The binder covers a mostly helical surface of its target, a type II toxin-antitoxin system VapC family toxin from Chromatiaceae, where oily and aromatic side chains lie among several arginines. All structures and binding effects described here are computed rather than measured.

Target sequence, possibly one domain of the protein: MFVLDTDVLSLYLRGDRRLLLRLRAMPTAQPTTTIVTVQEMLQGRLAQVRRARTGHDRVSAYAWLQRTVEVLSGLLILPFDDAAEAEFSALSAGHLRLGSQDGKIAAIALSRRAILVSRNLQHFQSIPALRVQDWTVDEPLA

Starting minibinder, 66 residues: NSYDLEEIAGFVLAWLDLQAIENDKPYKDLKDDYEKEIKEYKEIFGLTEEEAEEILKEVEEFVKEN

In silico complex, binder last:
């Protein structure tokens, strides 16, 4: 199972052609993300609504919010359940310097034995049990 | 400006991909669906006819290649 983090989901939602092609080549039928990533995407849209200064900007901000909600409902969204909380507590006890949101995303991925798809491998390198892949690169430099 | 045509087109492509998965259809079989979706985006974002046609052209180029 492959799980998209926030930056990768943002690329998917922008129609990134490399990402779309790579997902279609995989046996996974439906793009998958976490509820924590959904939270972050919605927080961004709500901030746009709050910053809107003109009638046109308000119309646009609510249009983006509406379309984001509709598209996100088409994804498989993994919950922050008891298993994820157990993993999150274990990560916290391990003295890891993760942002709380990254820690929750990692915890969900660990609880499902998923491969986390991220552009930020450095953020997750301190978690040896977590498998992380960057799908925005074709292969390592020789 | 609160929108970028390239960003809107990308979102339509993501929406189209999810529709193709949900309905088990190739993108080319969803032409009526993505044309209708682009008309809705035109109305919601207040796009001009020219802007909506630009988005449609980008979506159709993607469909032709995939």
């Amino acid at each position: 199972m492959f799980v998209l983090d926030t930056d990768v989901l943002s690329l998917y939602l922008r129609g990134d052609r490399r990402l779309l092609l790579r997902l279609r080549a995989m046996p996974t039928a439906q793009p998958t993300t976490t509820i924590v990533t959904v939270q972050e995407m919605l927080q961004g849209r709500l901030a746009q609504v709050r910053r809107a200064r003109t009638g046109h900007d308000r119309v646009s901000a609510y249009a983006w919010l509406q379309r984001t909600v509709e598209v996100l409902s088409g994804l498989l969204i993994l919950p922050f359940d008891d298993a994820a909380e157990a993993e999150f507590s274990a990560l916290s006890a391990g003295h890891l310097r993760l942002g709380s949101q990254d820690g929750k995303i990692a915890a969900i991925a660990l609880s499902r034995r998923a491969i986390l798809v991220s552009r930020n491998l450095q953020h997750f390198q301190s978690i040896p049990a977590l498998r992380v892949q960057d799908w925005t690169v074709d292969e390592p430099l020789a | 400006n609160s929108y970028d045509l390239e960003e809107i087109a990308g979102f339509v492509l993501a929406w189209l991909d999810l529709q193709a998965i949900e309905n088990d259809k190739p993108y080319k079989d969803l032409k009526d669906d993505y044309e209708k979706e682009i008309k809705e985006y035109k109305e919601i974002f207040g796009l001009t006819e020219e802007e909506a046609e630009e988005i449609l052209k980008e979506v159709e180029e993607f469909v032709k290649e995939n």

The binder's first helix lies across the target's Y12, L13, W64 and V71. Its second meets the target around A63 and R67, and its third reaches R17 and L20. Each candidate makes one swap in the current lead, the best design so far, and is compared with it.

What happens with N23→L, in the binder's first helix?

Result: The swap is predicted to be harmless but brings no gain. Neither asparagine nor leucine keeps steady contact with the target, so the added oily surface has nothing to cover. The starting design remains the lead.

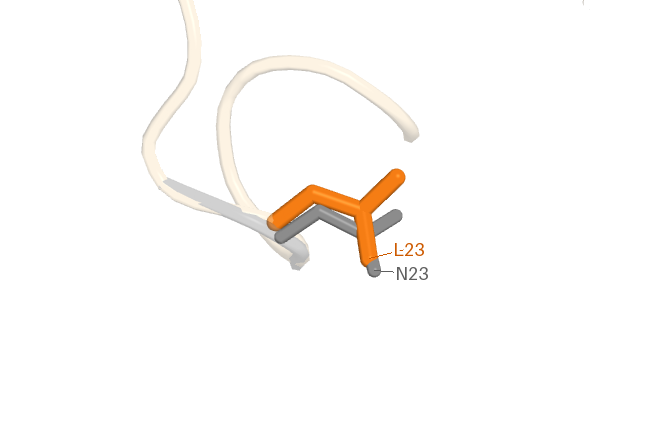
N23→L, with no target residue near enough to draw; close-ups show the old side chain in gray, the new one in orange and target residues in blue. Here and below, any dashes link polar atoms that lie close in one sampled model; a bond that most other predictions lack is treated as absent in the text.

How does I44→T fare in the second helix?

Result: Predicted binding is much stronger, and this candidate becomes the lead. Isoleucine rests on the target's A63, while the smaller threonine only grazes V59, A63, Q66 and R67. Elsewhere, the binder's F45 gains contact with the target's R67, and its W15 with E70. A hydroxyl may suit the polar surroundings better than a wholly oily side chain, though such light contacts do not fully explain the gain.

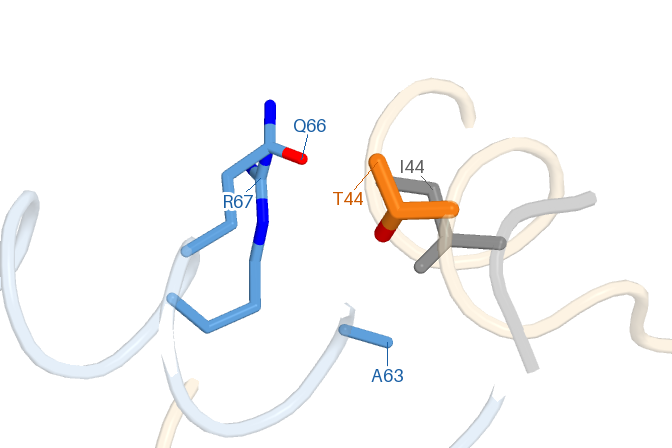
I44→T beside the target's A63, Q66 and R67.

Next door, what does F45→Y do?

Result: This candidate is predicted to bind far more weakly and is dropped. Phenylalanine lies against the target's A63, W64 and R67, but with tyrosine no reliable bound arrangement emerges. The only addition is a hydroxyl, which suggests little room or no partner for a polar tip.

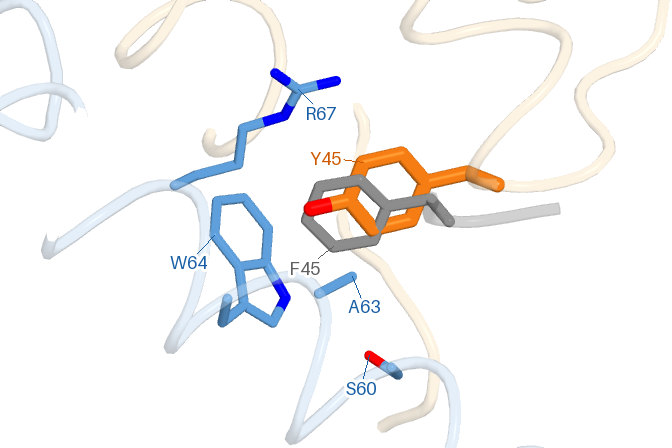
F45→Y with the target's S60, A63, W64 and R67.

What about Y41→E, one turn back along that helix?

Result: The swap is expected to reduce affinity sharply, so tyrosine stays. Its ring leans on the target's R67, whereas glutamate leaves the complex without a dependable model. An acid might seem a natural partner for arginine, but the binder's E37 and E40 already fill that role. The ring probably supplies a broad surface that another charge cannot replace.

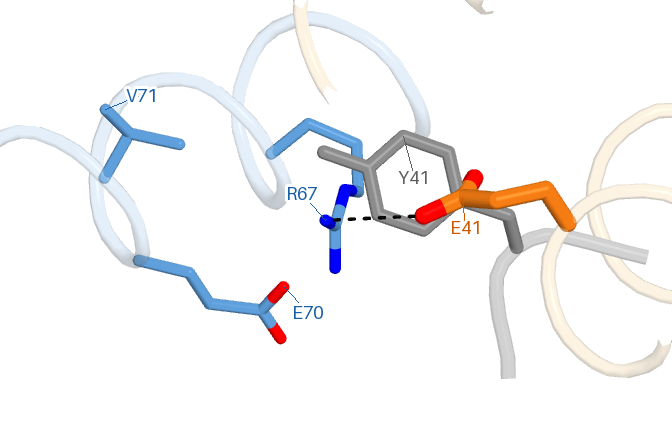
Y41→E near the target's R67, E70 and V71.

How does F45→V compare with the current lead?

Result: It scores far below the lead and is discarded. The binder cannot be placed with confidence. Valine is oily but short, and presumably cannot span the target's A63, W64 and R67 as the ring does.

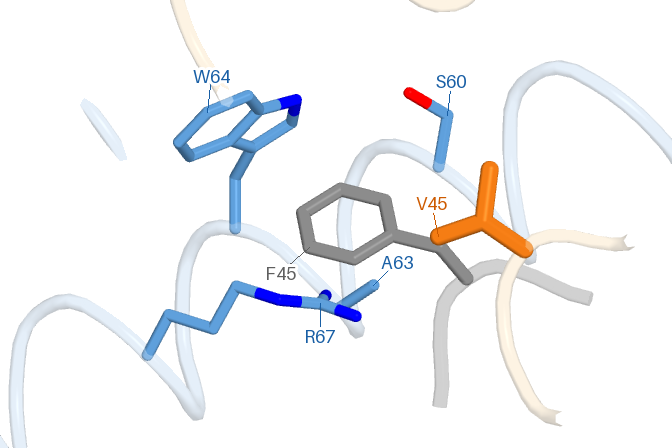
F45→V among the target's S60, A63, W64 and R67.

Back in the first helix, what follows from W15→R?

Result: Predicted binding is weaker, and tryptophan is kept. The old ring rests on the target's E70. Arginine forms a salt bridge, a pairing of opposite charges, with that residue, but also sits near the target's positive R67. The bridge from the binder's E37 to R67 disappears. Repulsion and lost ring contact may outweigh this new bridge and others gained farther away.

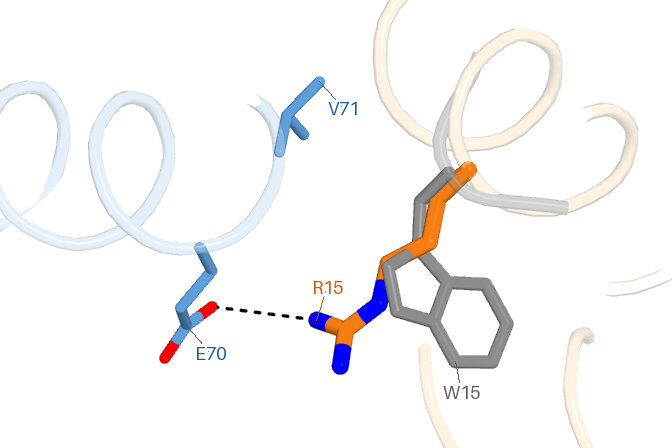
W15→R beside the target's E70 and V71.

What does T44→Q change in the second helix?

Result: The swap is predicted to be harmless, with no clear benefit, so threonine stays. Where threonine makes only glancing contacts, glutamine lies on the target's A63 and hydrogen bonds to Q66 and R67. Extra bonds need not improve a design, perhaps because holding a flexible side chain still has its own cost.

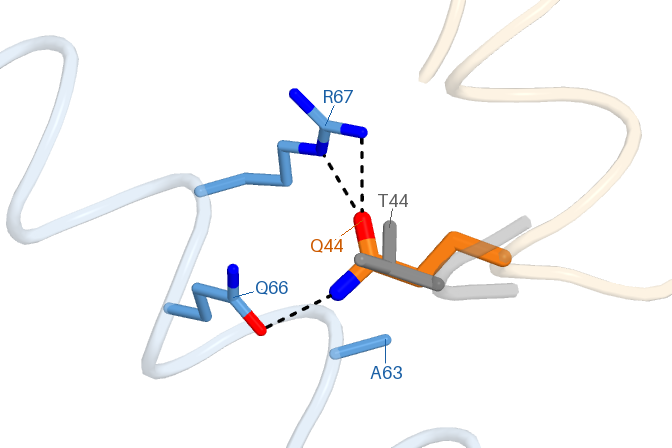
T44→Q with the target's A63, Q66 and R67.

How does F11→L turn out, in the middle of the first helix?

Result: This candidate is predicted to bind much more tightly and takes the lead. Leucine keeps phenylalanine's backbone hydrogen bond to the target's L13 and its contacts with L13, W64, R67 and V71, giving up only T68. Elsewhere, the binder's T44 settles against the target's R67, and its E65 pairs with R17. A smaller oily side chain may let the helices seat more comfortably.

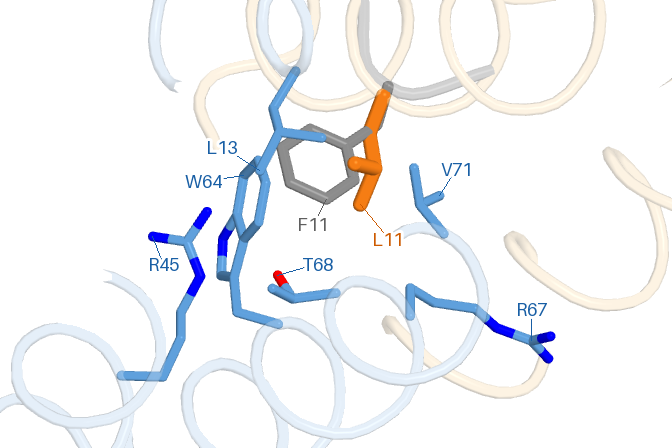
F11→L among the target's L13, R45, W64, R67, T68 and V71.

What does E58→K do in the third helix?

Result: Predicted binding is essentially unchanged, and the swap is not kept. Neither side chain holds a steady contact with the target, which probably explains why reversing the charge matters so little.

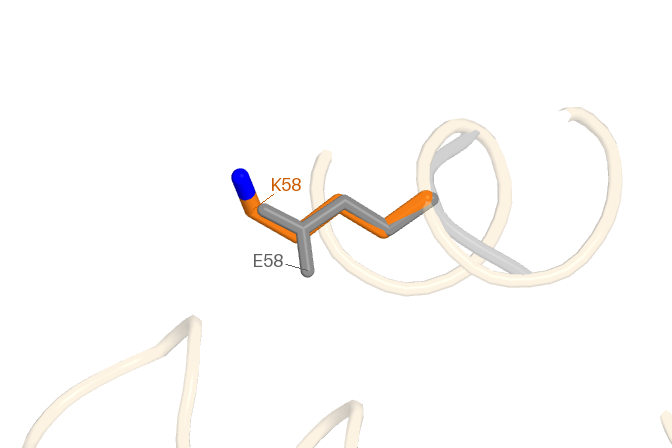
E58→K, with no target residue close enough to show.

And F45→L, in the second helix?

Result: The swap is predicted to be very harmful and is set aside. Phenylalanine's contacts with the target's A63, W64 and R67 give way to an uncertain placement of the binder. Together with tyrosine and valine, this suggests that the site needs a flat, wholly nonpolar ring.

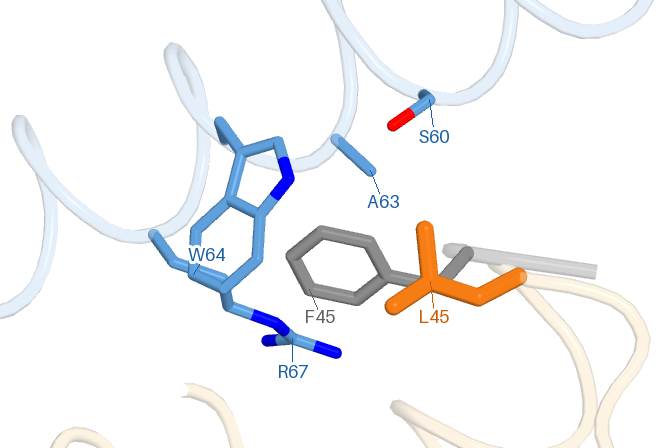
F45→L with the target's S60, A63, W64 and R67.

What comes of A14→I in the first helix?

Result: This candidate scores far below the current lead, so alanine remains. Isoleucine keeps alanine's contacts with the target's Y12 and L13 and adds V71. However, two backbone hydrogen bonds vanish, from the binder's G10 to the target's G15 and from its L11 to L13. The extra bulk probably props the helix away from the surface.

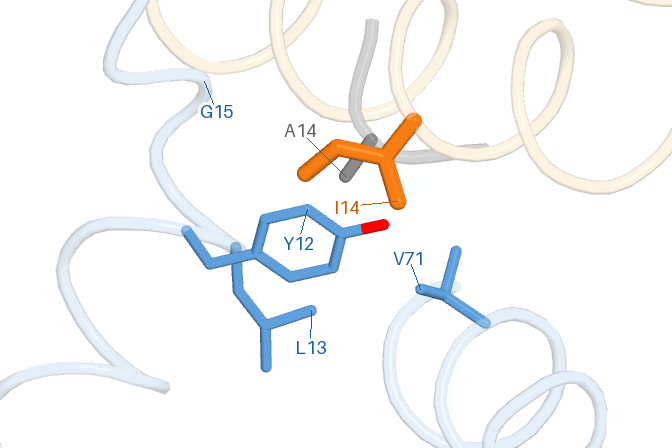
A14→I beside the target's Y12, L13, G15 and V71.

What is the effect of Y3→Q, in the binder's opening loop?

Result: The swap is predicted to be neutral and is not carried forward. Tyrosine touches the target's H56, while glutamine finds no steady partner. That peripheral contact appears dispensable.

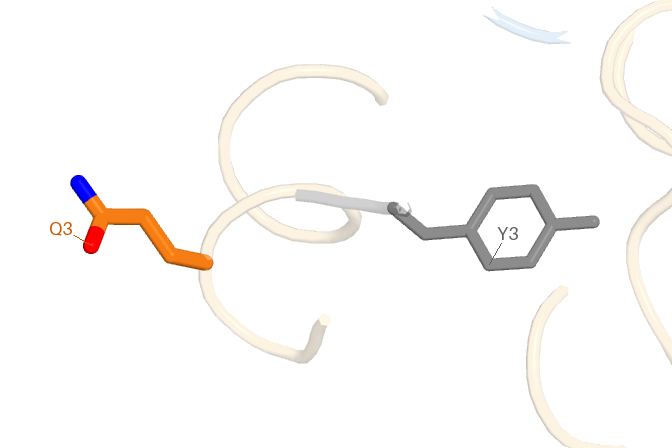
Y3→Q, with the old binder laid onto the new pose and no target residue near enough to draw.

Now that the lead carries L11, how does T44→I fare?

Result: Predicted binding is much weaker, and threonine is retained. Both residues touch the target's A63 and R67, but threonine in this lead also hydrogen bonds to R67, which isoleucine's side chain cannot do. The binder's E40 loses its bond to the backbone of that arginine too. With glutamine also tolerated, polarity looks like the useful property here.

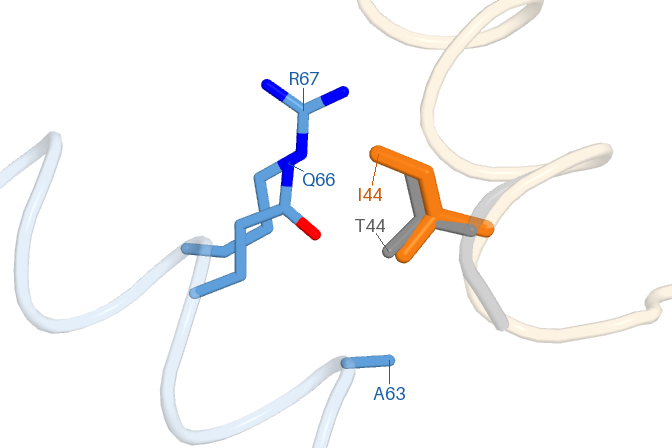
T44→I beside the target's A63, Q66 and R67.

What happens with E7→R, early in the first helix?

Result: The swap is expected to reduce affinity greatly, so glutamate stays. It lies against the target's W64, and with arginine no trustworthy complex is modelled. A longer, positive side chain may be unwelcome near the target's R14, although charge and size cannot be separated here.

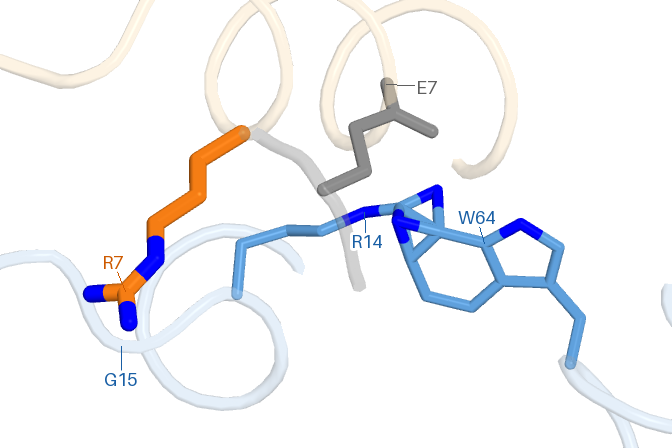
E7→R near the target's R14, G15 and W64.

Farther along that helix, what does D17→N do?

Result: The swap is predicted to be helpful, and this candidate becomes the lead. Like aspartate, asparagine hydrogen bonds to the target's Y12 and touches L20, but it also bonds to L20's backbone. Its amide can donate a hydrogen bond, which a charged aspartate cannot, and this may explain the gain. The binder's A14 adds a backbone bond to the target's Y12, and its A20 and I21 gain contacts with R24 and L23 respectively, although the bond from binder G10 to target G15 is lost.

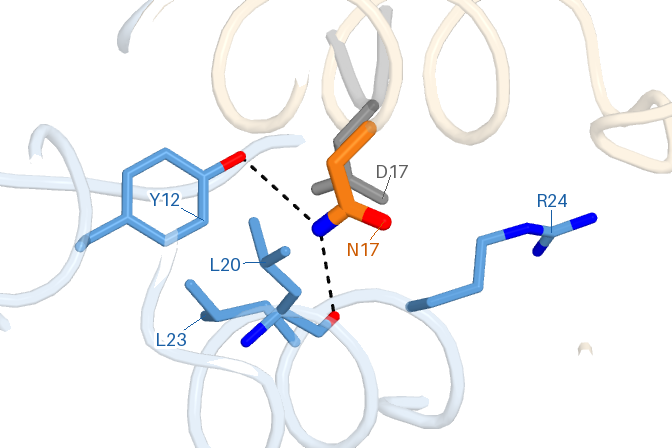
D17→N with the target's Y12, L20, L23 and R24.

How does F62→Y perform in the third helix?

Result: Predicted binding stays about the same, and phenylalanine is kept. Tyrosine still lies on the target's R17 and L20 but loses L21. This site seems to have room for a hydroxyl without rewarding it.

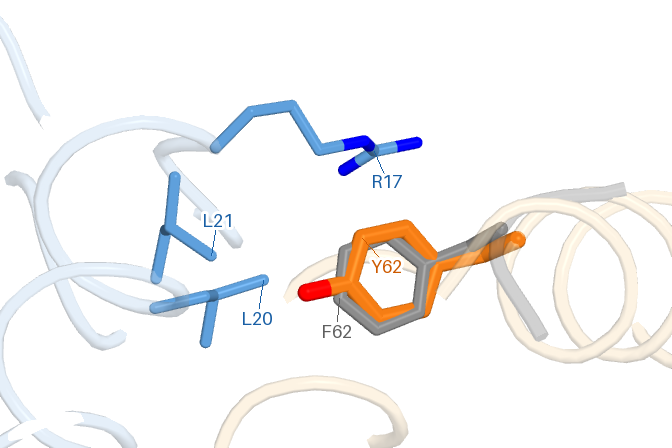
F62→Y beside the target's R17, L20 and L21.

The best design overall carries I44→T, F11→L and D17→N. It has a confidently modelled interface and is predicted to bind far more tightly than the starting binder.

Final sequence: NSYDLEEIAGLVLAWLNLQAIENDKPYKDLKDDYEKEIKEYKETFGLTEEEAEEILKEVEEFVKEN

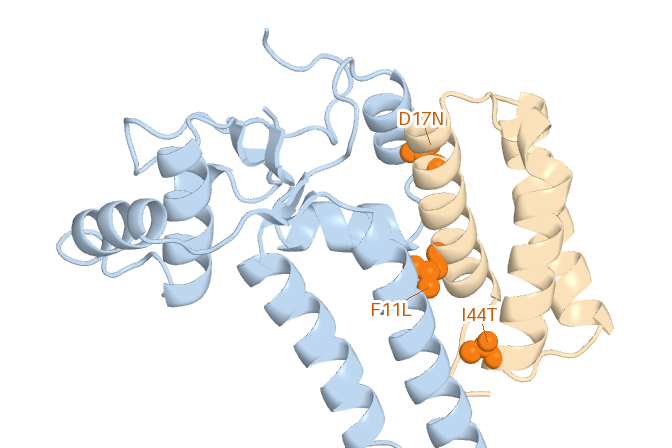
The whole final complex, with the target in pale blue, the binder in pale orange and side chains that differ from the start as orange spheres.

On the binder's first helix, the predictions favor leucine at 11 against the target's L13, W64 and V71, a small alanine at 14, and a neutral amide at 17 to bond with the target's Y12 and L20. They prefer glutamate at 7 and tryptophan at 15 to arginine. Binder L18 and I21 extend the oily contact but are untested.

Around the target's R67, the predictions favor binder rings at 41 and 45, specifically phenylalanine at 45, and a polar threonine or glutamine at 44. The swaps tried at binder positions 3, 23, 58 and 62 matter little. What the models advise against is bulk at 14, isoleucine at 44, arginine at 7 or 15, and trading a well-seated ring for a charge.